# Editing an antibody Fv against a putative MYB protein

The target is a putative MYB transcription factor family protein from Spermatophyta.

Target sequence (residues unprefixed): MVRPPCCDRLNVKRGLWTAEEDAKMLAHVSKHGTGNWTAVPKKAGLQRCGKSCRLRWTNYLRPDLKHDSFTPKKRK

Starting Fv (heavy chain H: and light chain L:, each numbered sequentially): VH: QVQLVESGGGVVQPGRSLRLSCAASGFTFSSHFMHWIRQSPGKGLEWVAIILRSGGTAYYADSVKGRFTISRDNSKNTLYLQMNSLRAEDTAVYYCAKGINSRSTYFFLMDVWGQGTTVTVSS VL: DIQMTQSPSTLSTSVGDRVTITCRASQSIGGMLAWYQQKPGKAPKLLIYKASTLESGVPSRFSGSGSGTEFTLTISSLQPDDFATYYCQQALFPPTFGQGTKLEIK

Predicted starting complex, target first:
């Protein structure tokens, strides 16, 4: 059996992030900052791997992101 | 029509407990994060607590952590706030509010508020 | 926690005036800002979220702008129904509110 990446491990959720998961991330980052993404899933109560948490924060949750959705199919 | 009705406020002595209820109607209660916010002349509007949809995860303002417990009963469309070890500075009008969970990543916004219930903590 | 500071604290105005209320965050919040209107004895009512998006049913004379640390609420032509107290709220965690701006008849 091939050893999966951290995002493919047992009990690691895949697919689109929910509002509940995003709220847990925002609460975690406000208290602990960004930095130790490996520890984030356990500390935030998420069934995601650290890489998934970092990508979600960096690409979608950072308050400095511009959310200019001008394409008809932009997913929000 | 979305409606939130708080109840359970009153006058109590410091150190006592009080339980607030918020009856919700006109929307799918179980699909929304729910909040308590309080308002006092001294501190203005102050967010108190949020509970996520299933009721398994809640967050609190530091000023109430360890003393207050937010909970929900999705079968009764009711939000609760158990307030223990009450202090004079907890005196306020308490509002429940519906979160905008359906709006992507902005979960700590509150679109509909109840009319409030008054809690007075004095000797 | 992120502090929200509104100015002015009180604003005396007349019907028909253009009104601008400002809100400053102690650190960048991006566009994570809401504005509420509150009349005496009533709960706050959401006017604007995401800094500039009007809530359904809010008159178009209300507008919001800004990002980062500086935000404005503008009423383009004040109506009698608009005399109230206005609050900003940052929507990061934990949510915090400004002290309010009371809009009064001159």
């Amino acid at each position: 059996m091939v050893r999966p990446p951290c995002c493919d491990r047992l009990n690691v959720k895949r697919g689109l992030w929910t509002a509940e998961e995003d709220a847990k991330m925002l609460a975690h980052v406000s208290k602990h900052g960004t930095g130790n993404w490996t520890a984030v899933p356990k500390k935030a109560g998420l069934q995601r791997c650290g890489k998934s948490c970092r990508l979600r924060w960096t690409n979608y949750l950072r308050p400095d992101l511009k959310h200019d959705s001008f394409t008809p199919k932009k997913r929000k | 029509q979305v409606q939130l009705v708080e109840s359970g406020g009153g006058v109590v002595q410091p150190g006592r407990s009080l339980r607030l209820s918020c009856a919700a109607s006109g929307f799918t209660f179980s699909s929304h994060f729910m909040h308590w916010i309080r308002q006092s002349p001294g501190k203005g509007l102050e967010w108190v607590a949020i509970i996520l949809r299933s009721g398994g995860t809640a967050y609190y303002a530091d000023s109430v952590k360890g003393r207050f417990t937010i909970s929900r009963d999705n079968s009764k469309n009711t939000l609760y706030l158990q307030m223990n070890s009450l202090r004079a500075e907890d005196t306020a009008v308490y509002y429940c509010a519906k979160g905008i969970n359906s709006r992507s990543t902005y979960f700590f916004l509150m679109d509909v508020w109840g009319q409030g219930t008054t809690v007075t903590v004095s000797s | 926690d992120i502090q929200m500071t509104q100015s002015p604290s009180t604003l005396s105005t007349s019907v028909g005036d253009r009104v601008t209320i400002t809100c400053r965050a102690s650190q960048s919040i991006g566009g994570m800002l809401a504005w509420y209107q509150q009349k005496p004895g009533k709960a706050p009512k959401l006017l604007i979220y995401k800094a500039s998006t009007l809530e359904s049913g809010v008159p178009s004379r209300f507008s919001g702008s800004g990002s980062g640390t500086e935000f404005t609420l503008t009423i383009s032509s004040l109506q009698p129904d608009d005399f109230a107290t206005y609050y900003c709220q940052q929507a990061l965690f934990p949510p915090t509110f400004g002290q309010g701006t009371k809009l009064e008849i001159k």

All structures and binding outcomes here are computed predictions, not measurements.

## Candidate 1

Problem: What follows from changing R to W at position H:53 and I to F at position L:29?

Solution: Computed binding goes down, and the starting design remains the current lead. H:R53 makes a salt bridge and a backbone hydrogen bond with target E20. Tryptophan lies against T18, A19 and E20 and still hydrogen-bonds to E20, but gives up the charge pairing, a plausible cost. Position L:29 only grazes P63 either way.

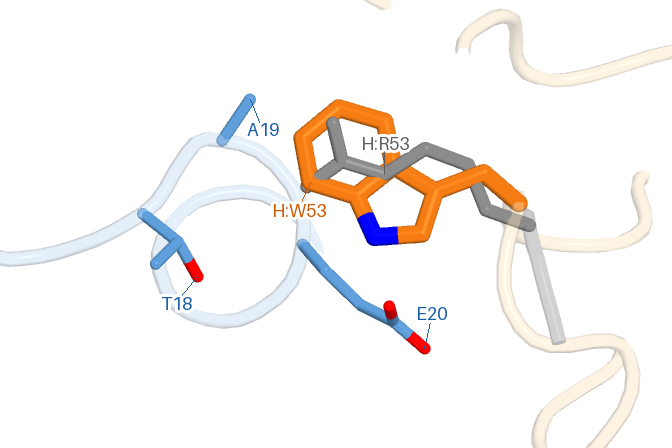
R to W at position H:53, with the old side chain gray, the new one orange and target T18, A19 and E20 blue. Throughout, dashed lines are the polar contacts of just the one model drawn; the description keeps to bonds found in a majority of the models.

## Candidate 2

Problem: How does the design respond to T to G at position H:57 and S to T at position H:104?

Solution: It is far inferior by the score, and the edits are dropped. The candidate cannot be placed reliably on the target. H:T57 rests against K24 in the current lead, while H:S104 has no stable contact, so losing the threonine side chain may be the larger cost.

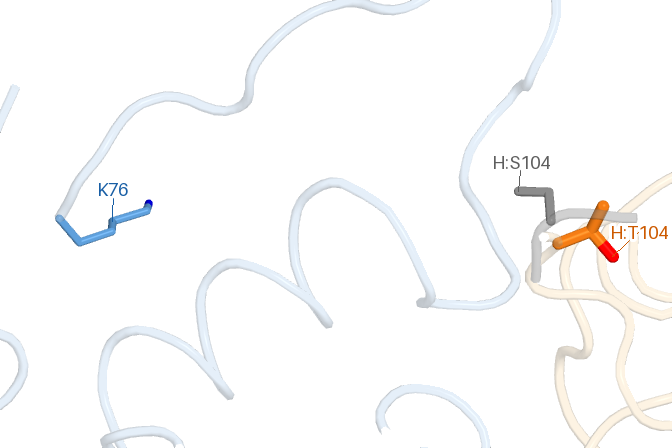
S to T at position H:104, with target K76.

## Candidate 3

Problem: What is the effect of T to I at position H:105 with P to L at position L:94?

Solution: The pair is predicted to strengthen binding, and this becomes the current lead. H:T105 only brushes D22 and L61, whereas isoleucine packs against H67. L:L94 reaches A27, where proline had no stable contact. The pose shifts: H:D62 forms a salt bridge with K31, and L:F93 trades its A27 contact and backbone hydrogen bond to S30 for packing against L26 and V29. Added nonpolar contact probably helps, though neither edit can be credited alone.

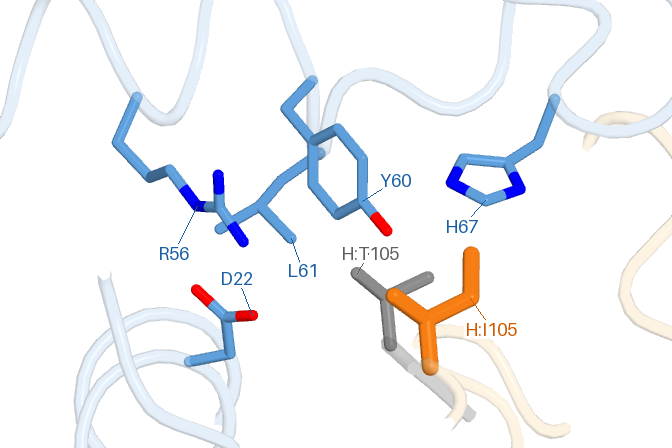
T to I at position H:105, with target D22, Y60, L61 and H67.

## Candidate 4

Problem: What happens with L to K at position H:52 and I to Y at position H:105?

Solution: Computed binding goes down sharply, so the current lead stands. With no dependable pose, the reasons are inferred. Lysine puts a charge where leucine fits against E20 and A23, and tyrosine may be too bulky for isoleucine's place beside H67.

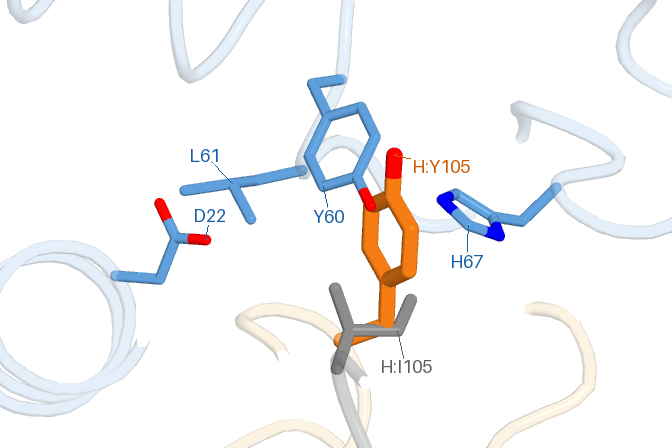
I to Y at position H:105, laid onto the earlier design's pose, with target D22, Y60, L61 and H67.

## Candidate 5

Problem: How does a candidate fare with F to A at position L:93 and L to M at position L:94?

Solution: It is inferior by the score and is set aside. L:F93 sits against L26, V29, S30 and W57, a largely nonpolar patch, while alanine scarcely reaches L26 and S30. Methionine also loosens the contact with A27. The third light-chain loop seems to need enough side chain to cover this surface.

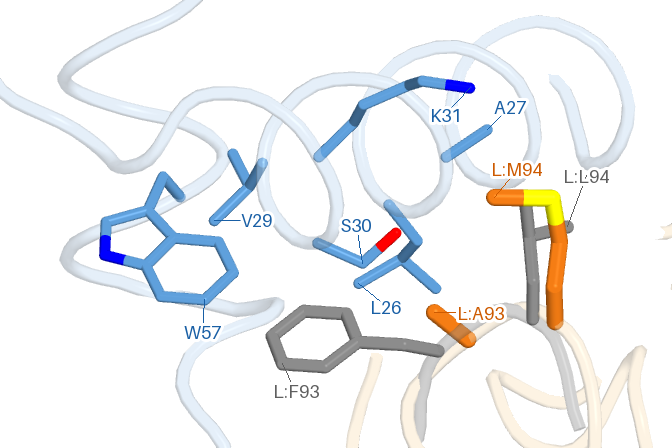
F to A at position L:93 and L to M at position L:94, with target L26, A27, V29, S30 and W57.

## Candidate 6

Problem: What comes of F to R at position H:33 and L to H at position H:52?

Solution: These edits are predicted to weaken binding greatly, and neither is kept. No trustworthy pose emerges. In the current lead, H:F33 and H:L52 together cover A19, E20 and A23 on the target helix. Polar replacements probably suit the two alanines poorly, even with an acidic residue nearby.

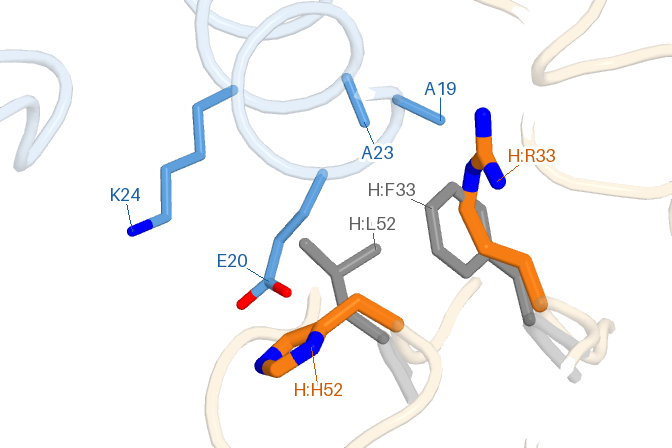
F to R at position H:33 and L to H at position H:52, with target A19, E20, A23 and K24.

## Candidate 7

Problem: Where do Y to F at position H:106 and M to R at position L:32 take the design?

Solution: Computed binding goes up, and both edits join the current lead. L:M32 has no stable contact, but arginine hydrogen-bonds to the backbone of L61 and R62; its long, donor-rich side chain suits a loop's exposed carbonyls. H:F106 settles against H67, which tyrosine only skimmed. Together these gains apparently outweigh losing H:R53's packing against E20 and the H:D62 salt bridge to K31.

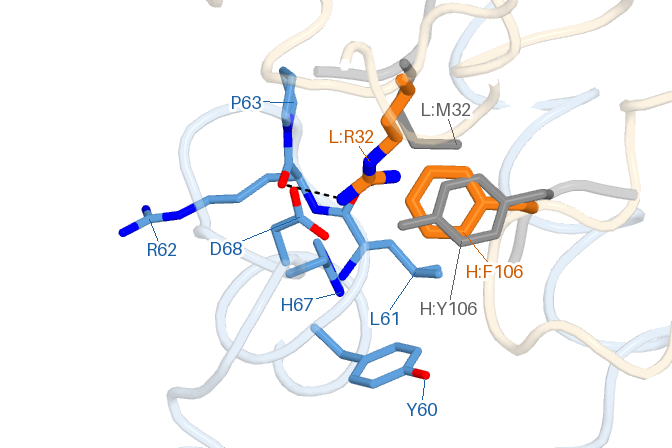
M to R at position L:32 and Y to F at position H:106, with target L61, R62, H67 and D68.

## Candidate 8

Problem: What results from F to V at position H:107 and G to W at position L:30?

Solution: The candidate is inferior by the score and is not retained. H:F107 spans A19, D22, A23 and L26, while the smaller valine keeps only the alanines. Tryptophan adds packing against P63 and D64, but the pose moves and L:R32 loses its bond to the R62 backbone. Either loss could contribute.

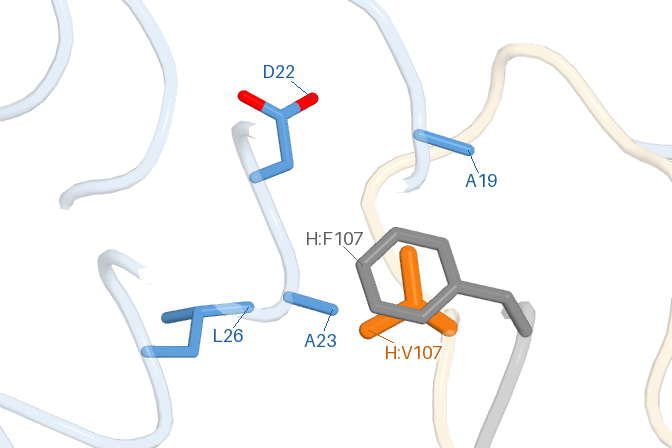
F to V at position H:107, with target A19, D22, A23 and L26.

## Candidate 9

Problem: How do I to S at position L:29 and S to M at position L:52 affect the prediction?

Solution: Computed binding is essentially unchanged, and the current lead stays. Position L:29 still just grazes P63, and L:52 has no stable contact before or after. New contacts elsewhere, including hydrogen bonds from L:D1 to S30 and L:K50 to D68, bring no clear benefit.

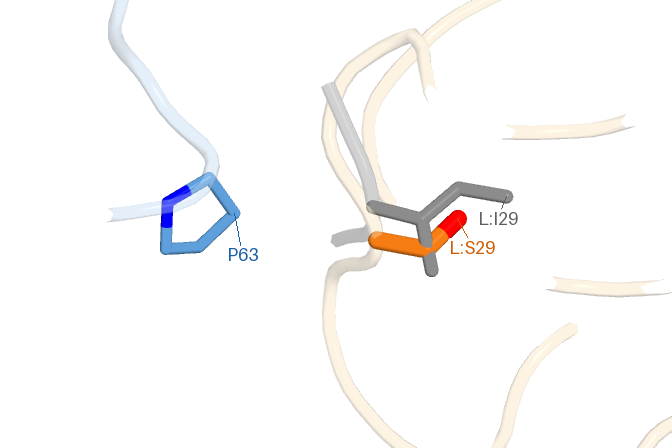
I to S at position L:29, with target P63.

## Candidate 10

Problem: What is expected from G to R at position L:30 and L to I at position L:94?

Solution: The pair is predicted to weaken binding greatly and is discarded. L:R30 packs against P63 and D64 and hydrogen-bonds to their backbone, while L:R32 loses its bond to R62. Position L:94 makes only glancing contact with either residue. These contacts do not explain so large a drop.

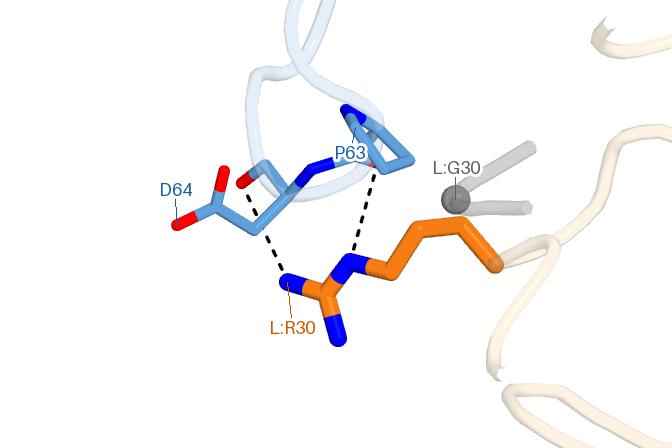
G to R at position L:30, with target P63 and D64.

## Candidate 11

Problem: What do S to Y at position H:104 and G to Y at position L:30 do?

Solution: Computed binding goes down, leaving the current lead in place. H:Y104 meets F70, and L:Y30 meets P63 and D64. In the shifted pose, H:F106 and L:Y49 also reach F70, and L:E55 forms a salt bridge with R75. However, L:R32 loses both bonds to the target backbone and H:F108 leaves A23, suggesting that those contacts matter more than the additions.

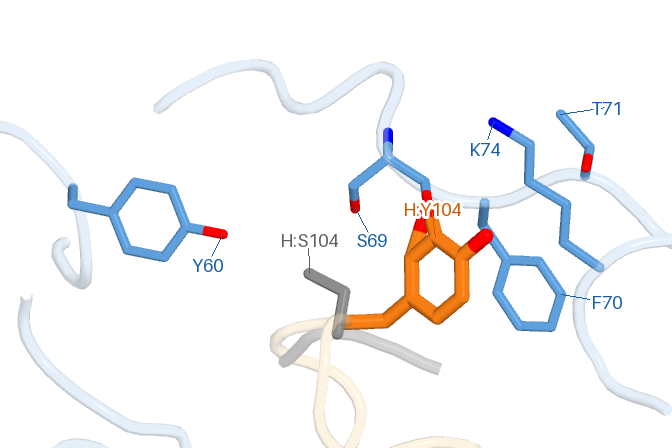
S to Y at position H:104, with target Y60, S69 and F70.

## Candidate 12

Problem: How does Y to R at position H:59, paired with G to L at position L:30, compare with the current lead?

Solution: It is far inferior by the score and goes no further. Its placement on the target is uncertain. Arginine may be a poor substitute for the H:Y59 ring against nonpolar A27, and leucine may crowd the loop near P63.

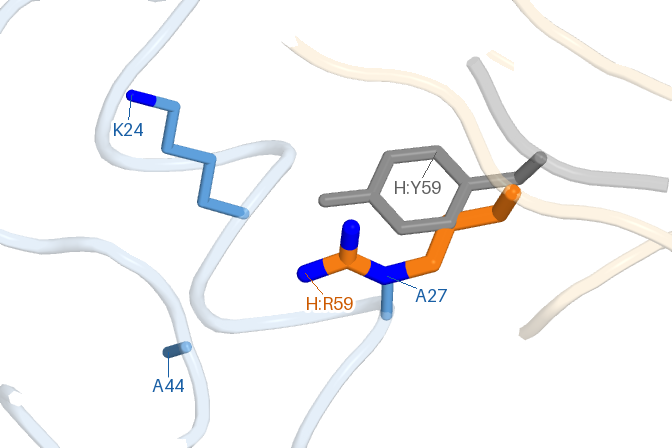
Y to R at position H:59, with target K24, A27 and A44.

## Candidate 13

Problem: What follows from S to E at position L:28 and G to K at position L:30?

Solution: The edits are predicted to weaken binding and are left behind. Position L:28 stays at the fringe of P63. Lysine packs against that proline, yet L:R32 again loses its bond to R62. Chemically different replacements at L:30 share this loss, which suggests that glycine's small size or flexibility helps position L:R32.

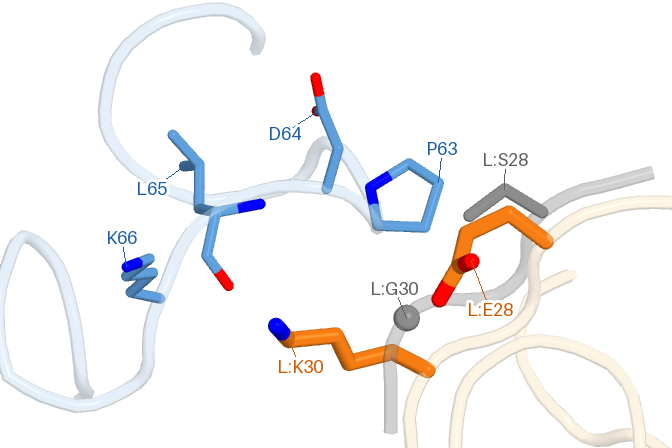
G to K at position L:30 and S to E at position L:28, with target P63, D64, L65 and K66.

## Candidate 14

Problem: What happens with R to L at position L:32 and L to W at position L:92?

Solution: Computed binding goes down steeply, and the current lead holds. Leucine's side chain cannot hydrogen-bond to the L61 and R62 backbone and merely brushes H67. Tryptophan extends the L:92 contact from P63 to L26 and W57, but the pose shifts and H:I105 leaves Y60. The missing hydrogen bonds are a likely cause, though tryptophan's bulk may contribute.

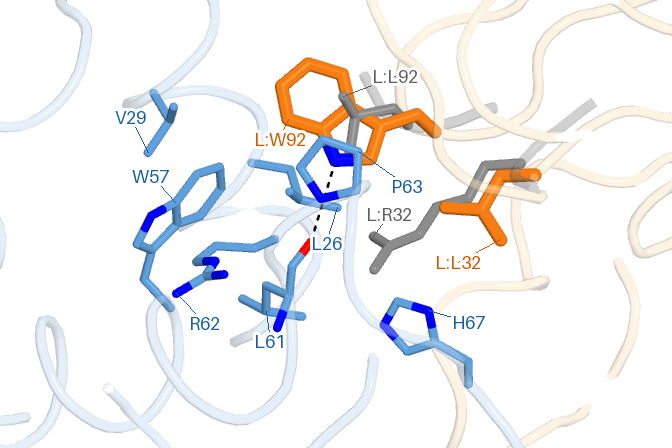
L to W at position L:92 and R to L at position L:32, with target L26, W57, L61, R62 and P63.

## Candidate 15

Problem: What is the effect of I to T at position H:105 with G to N at position L:30?

Solution: By the score, the candidate is inferior, so neither edit is kept. In the current lead, H:I105 covers Y60, L61 and H67; the smaller, more polar threonine retains only H67. Asparagine hydrogen-bonds to the backbone of P63 and L65, but the bond from L:R32 to R62 disappears once more. Both edits may carry a cost.

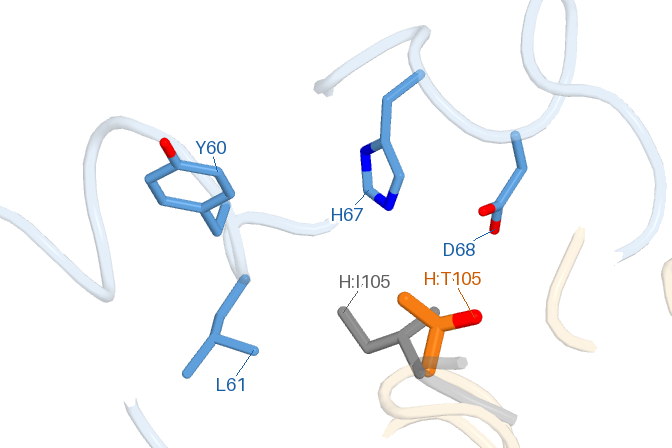
I to T at position H:105, with target Y60, L61, H67 and D68.

## Candidate 16

Problem: How does the design respond to L to N at position H:52 and R to L at position H:53?

Solution: This pair is predicted to weaken binding substantially and is dropped. H:L52 lies across E20, A23 and K24, whereas asparagine contacts only E20, albeit with a hydrogen bond. H:F108 also loses A23. Position H:53 touches the target only lightly in both designs, so reduced nonpolar cover around A23 is a plausible cause, perhaps alongside the lost positive charge near E20.

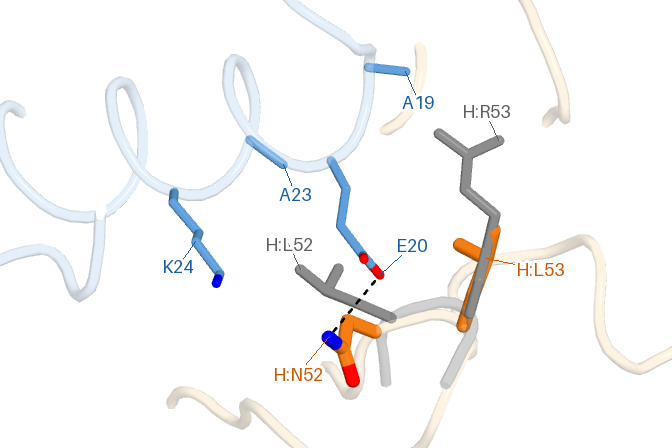
L to N at position H:52 and R to L at position H:53, with target A19, E20, A23 and K24.

## Candidate 17

Problem: What comes of T to L at position H:57 and F to D at position L:93?

Solution: The result is far inferior by the score, and the current lead is unchanged. No reliable pose is found. Aspartate would bring a negative charge to the hydrophobic patch of L26, V29 and W57, which is probably costly. Leucine may also disturb the fit that H:T57 has against K24.

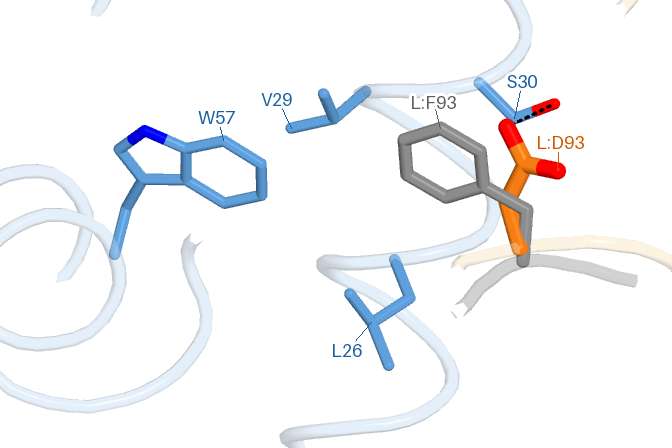
F to D at position L:93, with target L26, V29, S30 and W57.

## Candidate 18

Problem: What results from L to M at position L:92 and F to L at position L:93?

Solution: Computed binding goes up, making this the current lead. Flexible methionine keeps P63 and adds W57 and R62. L:L93 gives up W57 but still covers L26, V29 and S30. Nearby, L:S28 gains packing against P63, and L:L94 against S30. The two new side chains seem to share the patch more effectively, though their contributions cannot be separated.

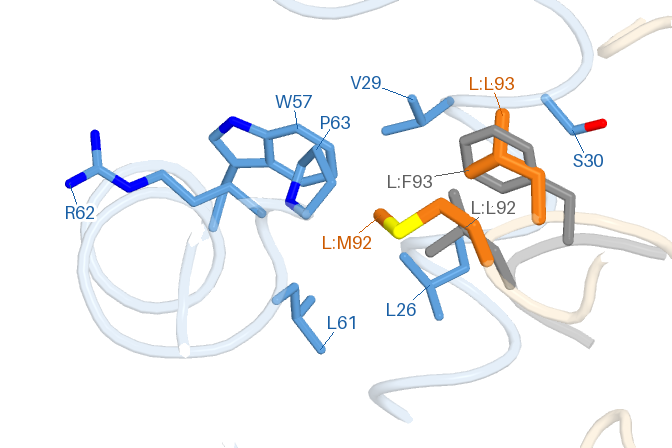
L to M at position L:92 and F to L at position L:93, with target L26, V29, S30, W57, R62 and P63.

## What the predictions favor

Candidate 18 is the best overall, far superior to the start by the score, with a confidently predicted interface. It carries the edits of candidates 3, 7 and 18.

Final sequence: VH: QVQLVESGGGVVQPGRSLRLSCAASGFTFSSHFMHWIRQSPGKGLEWVAIILRSGGTAYYADSVKGRFTISRDNSKNTLYLQMNSLRAEDTAVYYCAKGINSRSIFFFLMDVWGQGTTVTVSS VL: DIQMTQSPSTLSTSVGDRVTITCRASQSIGGRLAWYQQKPGKAPKLLIYKASTLESGVPSRFSGSGSGTEFTLTISSLQPDDFATYYCQQAMLLPTFGQGTKLEIK

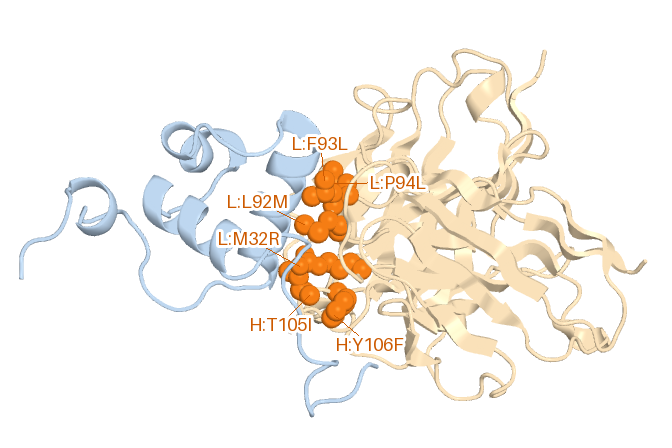
The whole final complex, with the target pale blue, the binder pale orange and side chains that differ from the start as orange spheres.

Along the target helix from A19 to S30, the predictions favor broad nonpolar cover. Aromatic H:F33, H:Y59, H:F107 and H:F108 provide it alongside H:L52, L:L93 and L:L94. H:T57 rests against K24, and H:R53 can pair its charge with E20. Position L:93 appears to need a sizeable hydrophobic side chain, though not necessarily a ring when L:M92 reaches W57.

On the target loop from Y60 to H67, the predictions favor hydrophobic H:I105 and H:F106, plus a long hydrogen-bond donor, L:R32, directed at the backbone of L61 and R62. Glycine is preferred at L:30, since every candidate replacing it is inferior by the score.

Because the edits come in pairs, these preferences remain inferences. The predictions argue against putting charged or polar residues at the hydrophobic contacts, shrinking side chains until they lose their packing, and adding peripheral contacts at the expense of the L:R32 hydrogen bonds.